# Substitutions in a minibinder against a QdtA cupin domain

The binder covers a stretch of β-strands and neighbouring loops on the sugar 3,4-ketoisomerase QdtA cupin domain-containing protein from Cytophagales. This surface mixes aromatic and aliphatic side chains with arginines. All structures and outcomes here come from computational prediction rather than measurement.

Target sequence: MNHPEPHLLSFKQINNVEGVLISTQDEKGLPFTAKRVFWVMNTTPNSERGGHAHHTTQELMTVLRGTVRIDTETAQGTESFLLDAPTMGLYIPPYCWIKVFPTPDAILCCMASTVYDEADYLRDYPAFKHVIHQQATSK

Starting binder, 75 residues: MSILLITAFALLPEDVTREDGILTEEIEERFEEAVERAEDGEEVVLEIPTKDGRIVDLNIFYDGDGDLNMTLVVN

Predicted starting complex, target first:
Amino acid sequence: MNHPEPHLLSFKQINNVEGVLISTQDEKGLPFTAKRVFWVMNTTPNSERGGHAHHTTQELMTVLRGTVRIDTETAQGTESFLLDAPTMGLYIPPYCWIKVFPTPDAILCCMASTVYDEADYLRDYPAFKHVIHQQATSK
Amino acid sequence: MSILLITAFALLPEDVTREDGILTEEIEERFEEAVERAEDGEEVVLEIPTKDGRIVDLNIFYDGDGDLNMTLVVN
Repeated sequence: MNHPEPHLLSFKQINNVEGVLISTQDEKGLPFTAKRVFWVMNTTPNSERGGHAHHTTQELMTVLRGTVRIDTETAQGTESFLLDAPTMGLYIPPYCWIKVFPTPDAILCCMASTVYDEADYLRDYPAFKHVIHQQATSK
Repeated sequence: MSILLITAFALLPEDVTREDGILTEEIEERFEEAVERAEDGEEVVLEIPTKDGRIVDLNIFYDGDGDLNMTLVVN
């Protein structure tokens, strides 16, 4: 019912990307069953990615190469995270607005709990703010 | 591209492992070709049989943000 706030996870047995995958398949790896993976790469300098939240999708983000800053906002507030090693993962719950700031050579890997569905994206920030306010005042 | 394919196998259910022979040089070549087709706007399905008789379907496409996606289903 309720999801945890965005937070960092640590992965064990980092030798390469394969080691990270082994850790995420342990019973305490991902807090959800991954249905999809996508990669953010080949970005232009100073470009901002993200600019959305999801209605139902949970995500885990890790950096395979380079560095990525991720700014999050939920009903509980805002927080900024820096991913600079593949042993770090960022959990992102539903109704969490993200902005993603990768270095040009970054490869960000995102594992998602749902197949791709554009209807699950919440891309209008005022609408996002309205929804999380309603959720904060509802039981 | 082999680093991307390896990370996608995190989608496998616990009862299907890499030891089922699904990560091979042939599959890597087919994956690279699928990504090229996806860059041209196709949604590509790769069907990879496992040793136990199931088929792993890899669905490869670029989303509306221009990011490469993969889903994986075991049938």

The binder's first helix lies against the target, while its third strand pairs with the backbone of target Val37 and Trp39. Each round makes substitutions in the best design so far, initially this starting binder.

## Round 1: isoleucine 3 to glutamate, arginine 18 to proline, aspartate 67 to asparagine

Binder Ile3 rests on target Val17, while Arg18 and Asp67 form salt bridges with target Glu18 and Arg49, respectively. Should the binder carry these substitutions, its predicted affinity falls.

Glu3 now meets target Val20, Asn67 meets target Phe38 and Trp39, and binder Thr7 loses its hydrogen bond to Trp39. Both salt bridges disappear, a plausible cost, though no substitution is isolated.

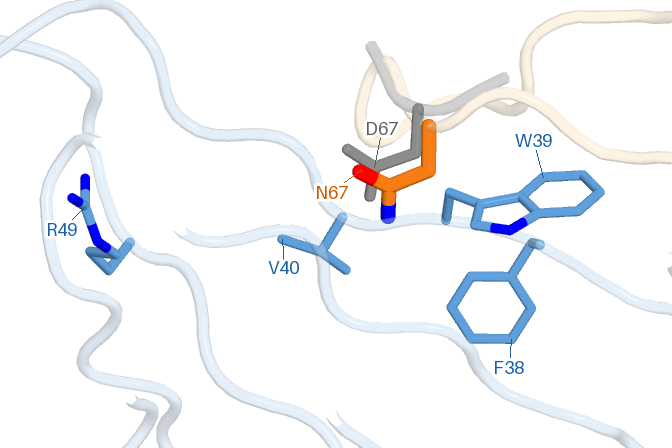
Aspartate 67 to asparagine near target Phe38, Trp39 and Arg49, with the old side chain gray, the new one orange and target residues blue. In every panel, a dashed line is a polar contact in that particular model; the text goes by what most predictions agree on, which may be fewer bonds.

## Round 2: isoleucine 6 to leucine, glutamate 14 to lysine, leucine 68 to glycine

Binder Ile6 touches target Val17, Glu14 grazes target Gln25, and Leu68 lies against target Trp39 and Met41. This variant is predicted to engage the target far less strongly than the best design so far.

No reliable pose emerges. Glycine may be responsible, since it removes a hydrophobic side chain and loosens the pairing strand.

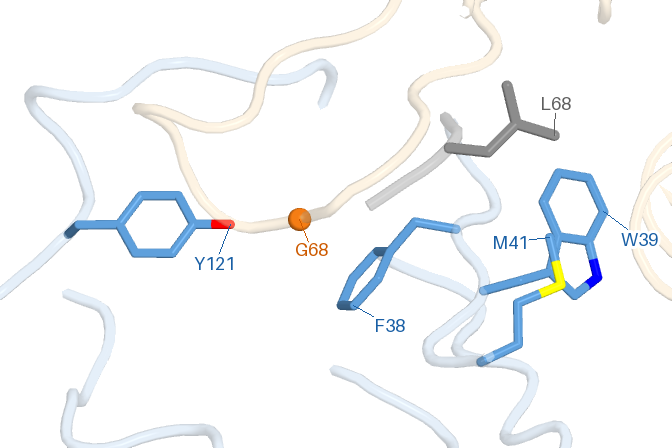
Leucine 68 to glycine, overlaid on the earlier pose, near target Trp39 and Met41.

## Round 3: glycine 64 to lysine

Binder Gly64, in a loop, makes a backbone hydrogen bond to target Tyr116. With lysine here, the binder may well bind about as before, according to the prediction.

Lys64 keeps that bond and reaches target Glu118, apparently to little benefit. The substitution is set aside.

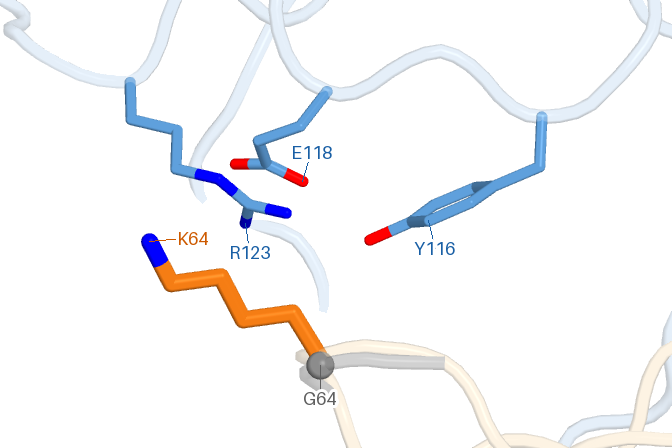
Glycine 64 to lysine beside target Tyr116, Glu118 and Arg123.

## Round 4: glutamate 14 to serine

Binder Glu14, in a loop, only brushes target Gln25. Once serine is in the sequence, computed affinity is essentially unchanged.

Ser14 settles against Gln25, but this contact seems to matter little, and the starting design stays.

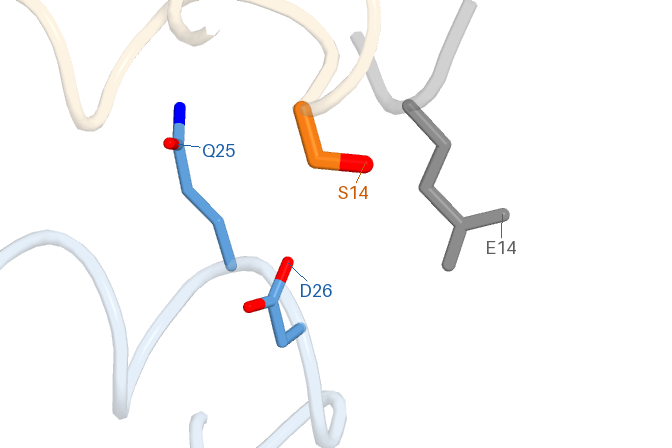
Glutamate 14 to serine beside target Gln25 and Asp26.

## Round 5: alanine 10 to glutamine, leucine 12 to histidine, glycine 64 to tyrosine

Binder Ala10 sits against target Met111, Leu12 skims target Gln25, and Gly64 bonds to target Tyr116. Here's what these substitutions do: they sharply lower predicted affinity.

The binder cannot be placed with confidence. Glutamine may be too large and polar for the spot beside Met111, although the other changes could contribute.

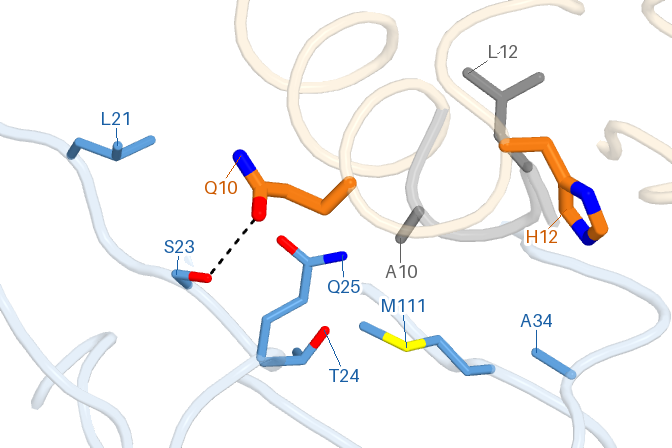
Alanine 10 to glutamine and leucine 12 to histidine near target Gln25 and Met111.

## Round 6: aspartate 67 to glutamate

Binder Asp67, on the third strand, forms a salt bridge with target Arg49. Should the binder carry glutamate instead, its affinity is expected to fall.

Glu67 keeps the bridge and touches target Phe38 and Val40. However, binder Asp65 loses its backbone bond to Arg49, and Thr7 and Leu68 lose target Val17 and Met41, respectively. Charge alone seems insufficient, as the extra methylene may shift the surrounding fit.

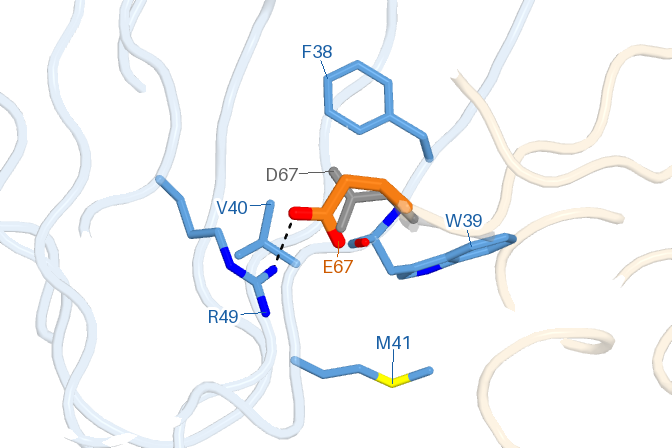
Aspartate 67 to glutamate beside target Phe38, Val40 and Arg49.

## Round 7: arginine 18 to tyrosine, asparagine 69 to lysine, threonine 71 to tryptophan

Binder Arg18 pairs with target Glu18. Asn69 hydrogen-bonds to target Arg36 and touches Phe38, while binder Thr71 contacts target Arg36 and Val115. This variant is modelled as engaging the target much less strongly than the best design so far.

Its position is unresolved. Lysine could repel Arg36, and tryptophan could crowd it.

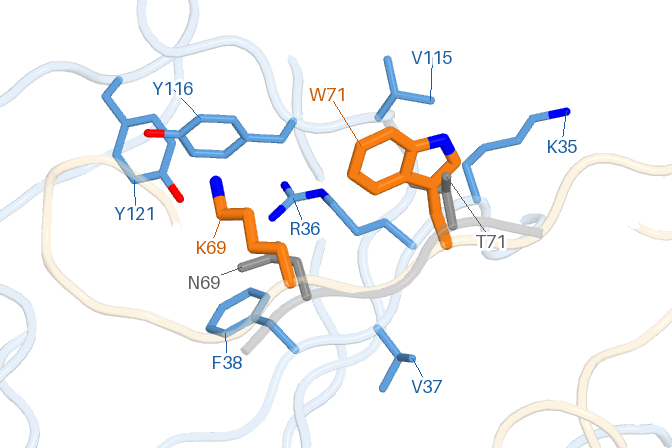
Asparagine 69 to lysine and threonine 71 to tryptophan, overlaid on the earlier pose, near target Arg36, Phe38 and Val115.

## Round 8: isoleucine 3 to glutamate, asparagine 69 to glutamine, methionine 70 to phenylalanine

Binder Ile3 touches target Val17, Asn69 bonds to target Arg36, and Met70 nestles against target Val37 and Trp39. With these substitutions, the binder is predicted to bind far less avidly.

No dependable complex results. Larger side chains may disturb the strand pairing, but Glu3, also present in round 1, could share the blame.

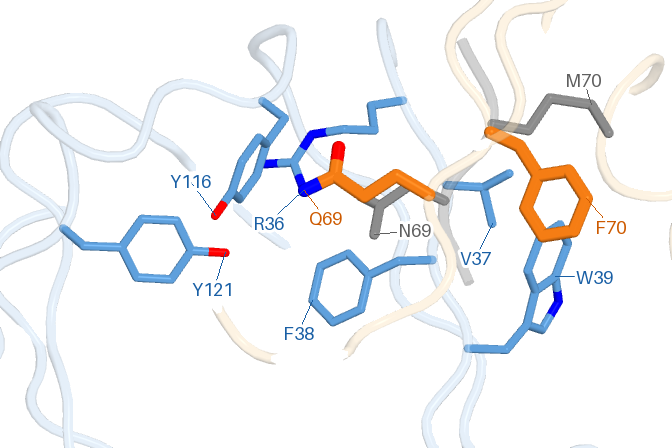
Asparagine 69 to glutamine and methionine 70 to phenylalanine, overlaid on the earlier pose, near target Arg36, Val37 and Trp39.

## Round 9: methionine 70 to tryptophan

Binder Met70 pairs backbone to backbone with target Val37 and leans on Trp39. Once tryptophan replaces it, predicted affinity is much lower.

This change alone leaves the pose uncertain, suggesting that a rigid indole cannot fit where flexible methionine does.

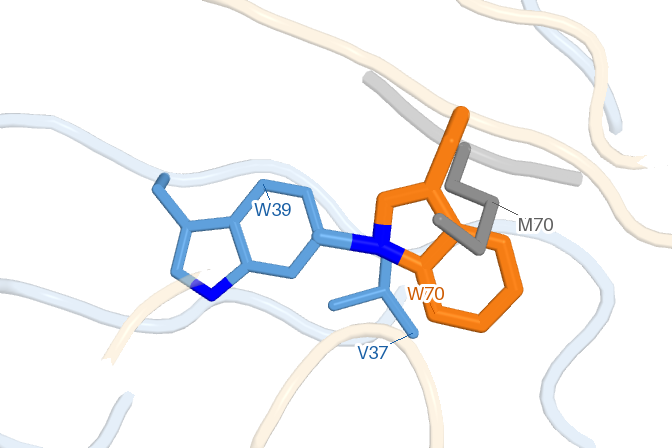
Methionine 70 to tryptophan beside target Val37 and Trp39.

## Round 10: alanine 8 to proline

Binder Ala8, in the first helix, touches target Trp39. Here's what proline does: it greatly lowers computed affinity.

No convincing placement remains. Proline lacks the amide hydrogen needed for helical bonding and probably distorts this helix.

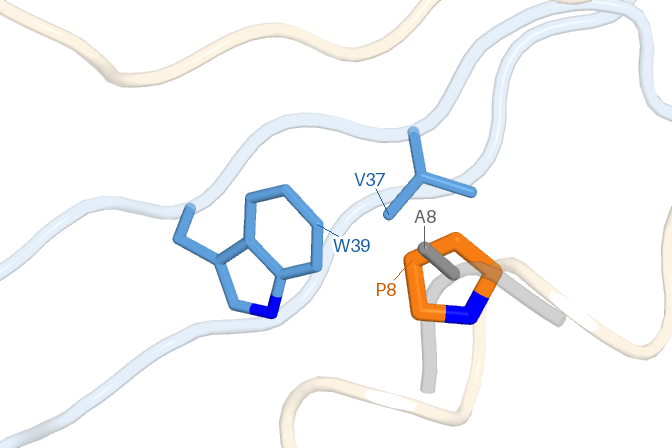
Alanine 8 to proline near target Val37 and Trp39.

## Round 11: glycine 21 to leucine

Binder Gly21 lies in a loop with no lasting target contact. Should the binder carry leucine here, its predicted affinity rises, and the substitution is carried forward.

The leucine makes no stable contact either. Elsewhere, binder Thr7 gains packing against target Trp39, and Phe9 a backbone bond to target Gln25. Binder Leu4, Thr7 and Leu68 lose packing against target Met41, Leu64 and Trp39, respectively. These mixed shifts do not clearly explain the gain.

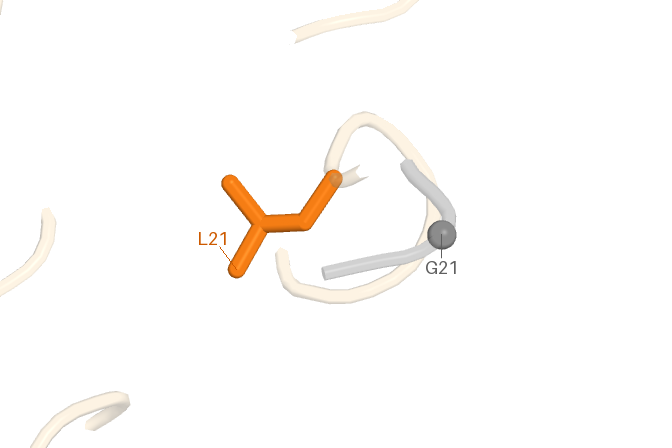
Glycine 21 to leucine, with no target residue close enough to draw.

## Round 12: leucine 11 to histidine

Binder Leu11, in the first helix, covers target Ala34, Lys35, Arg36 and Val37. The histidine variant is predicted to engage the target far less strongly than the best design so far.

It finds no trustworthy pose. A polar ring likely replaces leucine's nonpolar packing poorly.

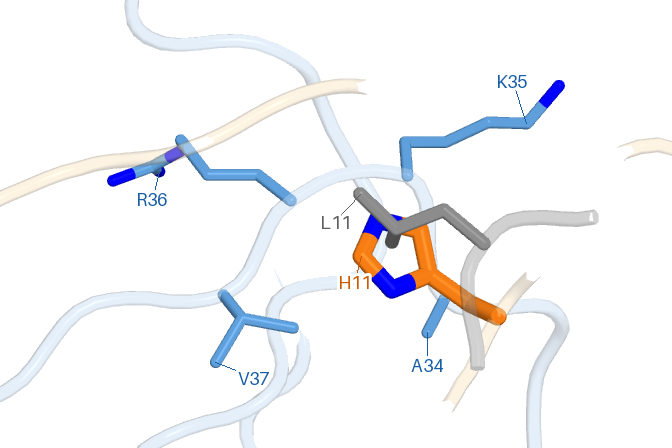
Leucine 11 to histidine beside target Ala34, Lys35, Arg36 and Val37.

## Round 13: phenylalanine 61 to aspartate, methionine 70 to aspartate, threonine 71 to asparagine

Binder Phe61 rests on target Tyr116, Met70 pairs with target Val37, and Thr71 touches target Arg36 and Val115. With these substitutions, the binder is expected to bind much less avidly.

The complex is poorly defined. Replacing hydrophobic side chains with aspartates probably sacrifices packing and introduces charges that are costly to bury.

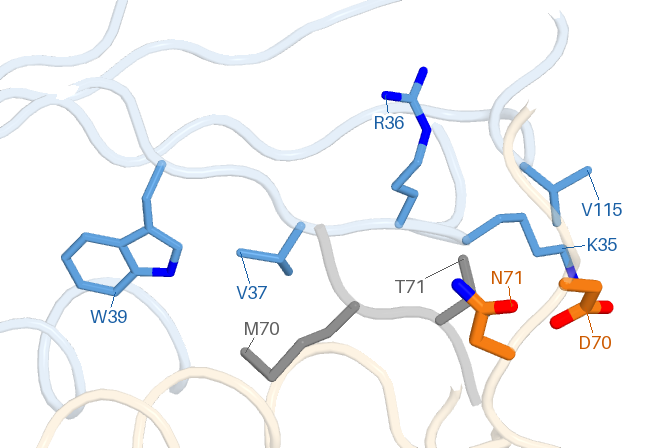
Methionine 70 to aspartate and threonine 71 to asparagine, overlaid on the earlier pose, near target Arg36, Val37 and Trp39.

## Round 14: isoleucine 3 to valine, glutamate 14 to serine, glycine 64 to lysine

Binder Ile3 now touches target Val17 and Trp39, Glu14 has no regular partner, and Gly64 grazes target Tyr116. Once these substitutions are in the sequence, predicted affinity is much higher, and all three are kept.

Lys64 makes a backbone bond to Tyr116 and meets the oppositely charged target Glu118, despite the like charge of nearby Arg123. Binder Val3 only skims Val17, Ser14 stays free, and Leu68 and Met70 regain packing against Trp39. Ser14 and Lys64 are each neutral in earlier rounds, so the gain may reflect Val3, the combination, or the presence of binder Leu21.

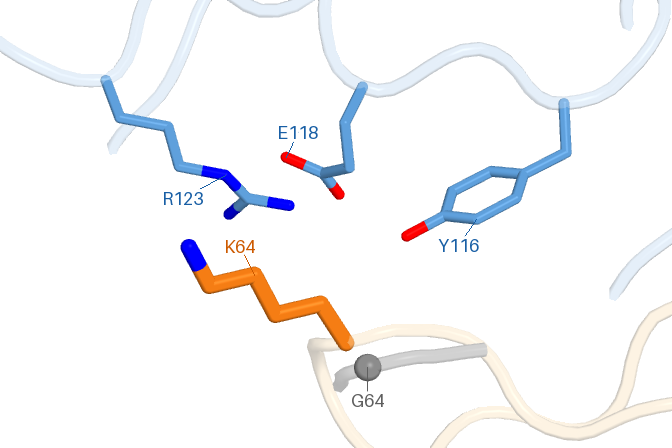
Glycine 64 to lysine near target Tyr116, Glu118 and Arg123.

## Round 15: leucine 4 to phenylalanine

Binder Leu4, in the first helix, contacts target Trp39. Here's what phenylalanine does: it raises modelled affinity, and it is carried forward.

Phe4 reaches both Trp39 and target Met41. Its broader ring probably covers this hydrophobic patch more fully.

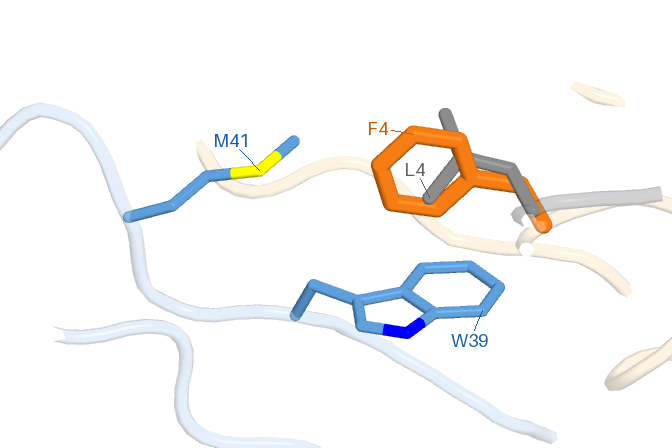
Leucine 4 to phenylalanine beside target Trp39 and Met41.

## Round 16: lysine 64 to valine, aspartate 67 to leucine, threonine 71 to tyrosine

Binder Lys64 contacts target Tyr116 and Glu118, Asp67 bridges to target Arg49 and touches Val40, and Thr71 meets target Arg36. Should the binder carry these substitutions, its predicted affinity falls.

Val64 and Tyr71 make only glancing contacts. Leu67 lies against target Phe38 and Val40, which apparently does not offset the lost salt bridge and other contacts.

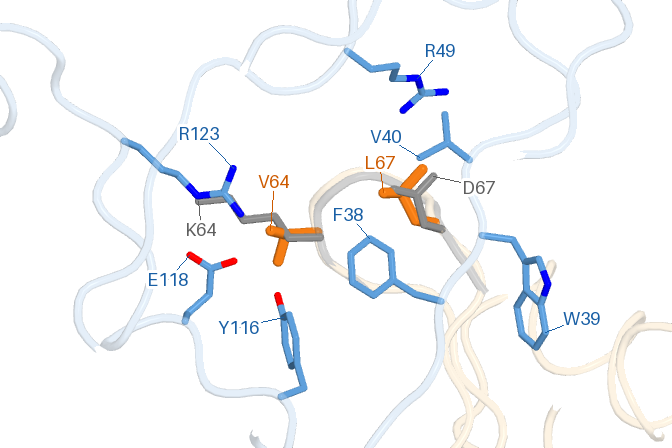
Aspartate 67 to leucine and lysine 64 to valine near target Phe38, Arg49 and Tyr116.

## Round 17: serine 2 to threonine, leucine 68 to isoleucine, asparagine 69 to glutamate

Binder Ser2 has no consistent contact, Leu68 spans target Trp39 and Met41, and Asn69 bonds to target Arg36. This variant is computed to engage the target far less strongly than the best design so far.

Thr2 stays free, and Ile68 keeps its backbone pairing but loses Met41. Glu69 gains a salt bridge to Arg36 and touches target Tyr116. Altered branching or a partly buried charge may hurt, but the contacts do not explain so large a drop.

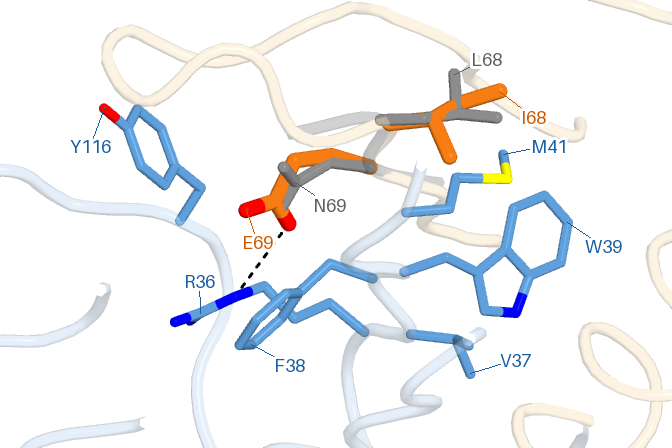
Asparagine 69 to glutamate and leucine 68 to isoleucine near target Arg36, Trp39 and Met41.

## Round 18: aspartate 65 to phenylalanine, methionine 70 to tyrosine, threonine 71 to alanine

Binder Asp65 bonds to target Arg49 and forms a salt bridge with Arg123. Binder Met70 contacts target Val37 and Trp39, and Thr71 target Arg36. With these substitutions, the binder may well bind far less avidly, the prediction suggests.

No credible pose is found. Removing the acidic partner of Arg123 and again placing a ring at position 70 are both plausible causes.

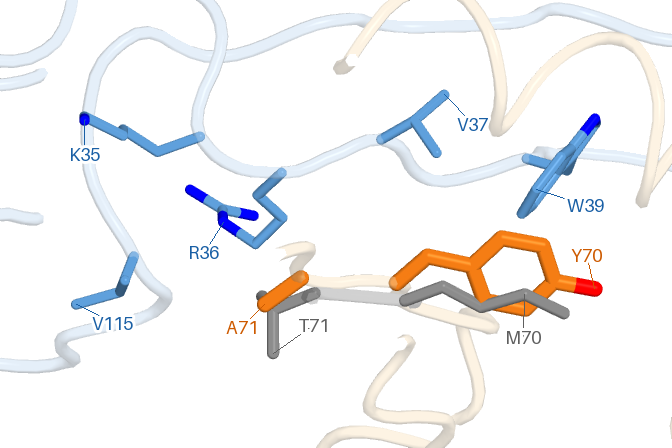
Methionine 70 to tyrosine and threonine 71 to alanine near target Arg36, Val37 and Trp39.

## Round 19: valine 3 to arginine, isoleucine 6 to lysine, asparagine 69 to tryptophan

Binder Val3 touches target Glu18, Ile6 has no persistent partner, and Asn69 contacts target Arg36 and Phe38. Once these substitutions are in the sequence, expected affinity is much lower.

The binder's placement is uncertain. Tryptophan may crowd the strand interface, though the new helix charges could also matter.

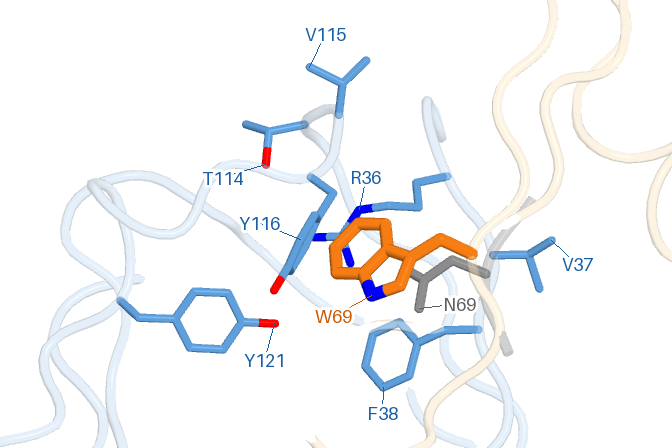
Asparagine 69 to tryptophan, overlaid on the earlier pose, near target Arg36, Phe38 and Tyr116.

## The final design

The best design overall comes from round 15 and carries Val3, Phe4, Ser14, Leu21 and Lys64. Its predicted binding is far stronger than that of the starting binder.

Final sequence: MSVFLITAFALLPSDVTREDLILTEEIEERFEEAVERAEDGEEVVLEIPTKDGRIVDLNIFYDKDGDLNMTLVVN

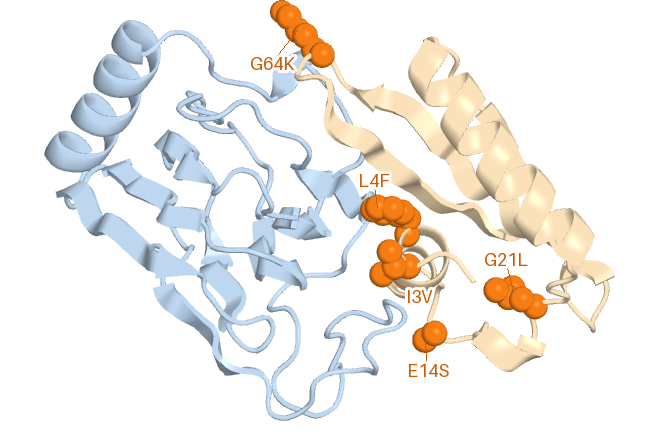
The final complex, with the target pale blue, the binder pale orange and side chains that differ from the start as orange spheres.

## What this target wants from a binder

The predictions favor a binder strand paired with target Val37 and Trp39, carrying leucine at 68 and flexible methionine at 70. Compact polar Asn69 and Thr71 suit target Arg36, although neither they nor Leu68 are varied alone. Aspartates at binder positions 65 and 67 meet target Arg123 and Arg49, with length apparently mattering at 67. Binder Phe61, Asp63 and Lys64 gather around target Tyr116.

On the binder's helix, the predictions favor an aromatic ring at 4 against target Trp39 and Met41, and leucine at 11 beside target Ala34 to Arg36. The best design also keeps Thr7 against Trp39 and small Ala10 against target Met111. Leucine at binder position 21 helps without any steady contact.

The predictions disfavor proline within the helix, histidine at 11, bulky rings at 70 and replacement of Asp67. Every combination that alters binder positions 68 to 71 also fares worse, even one that adds a salt bridge.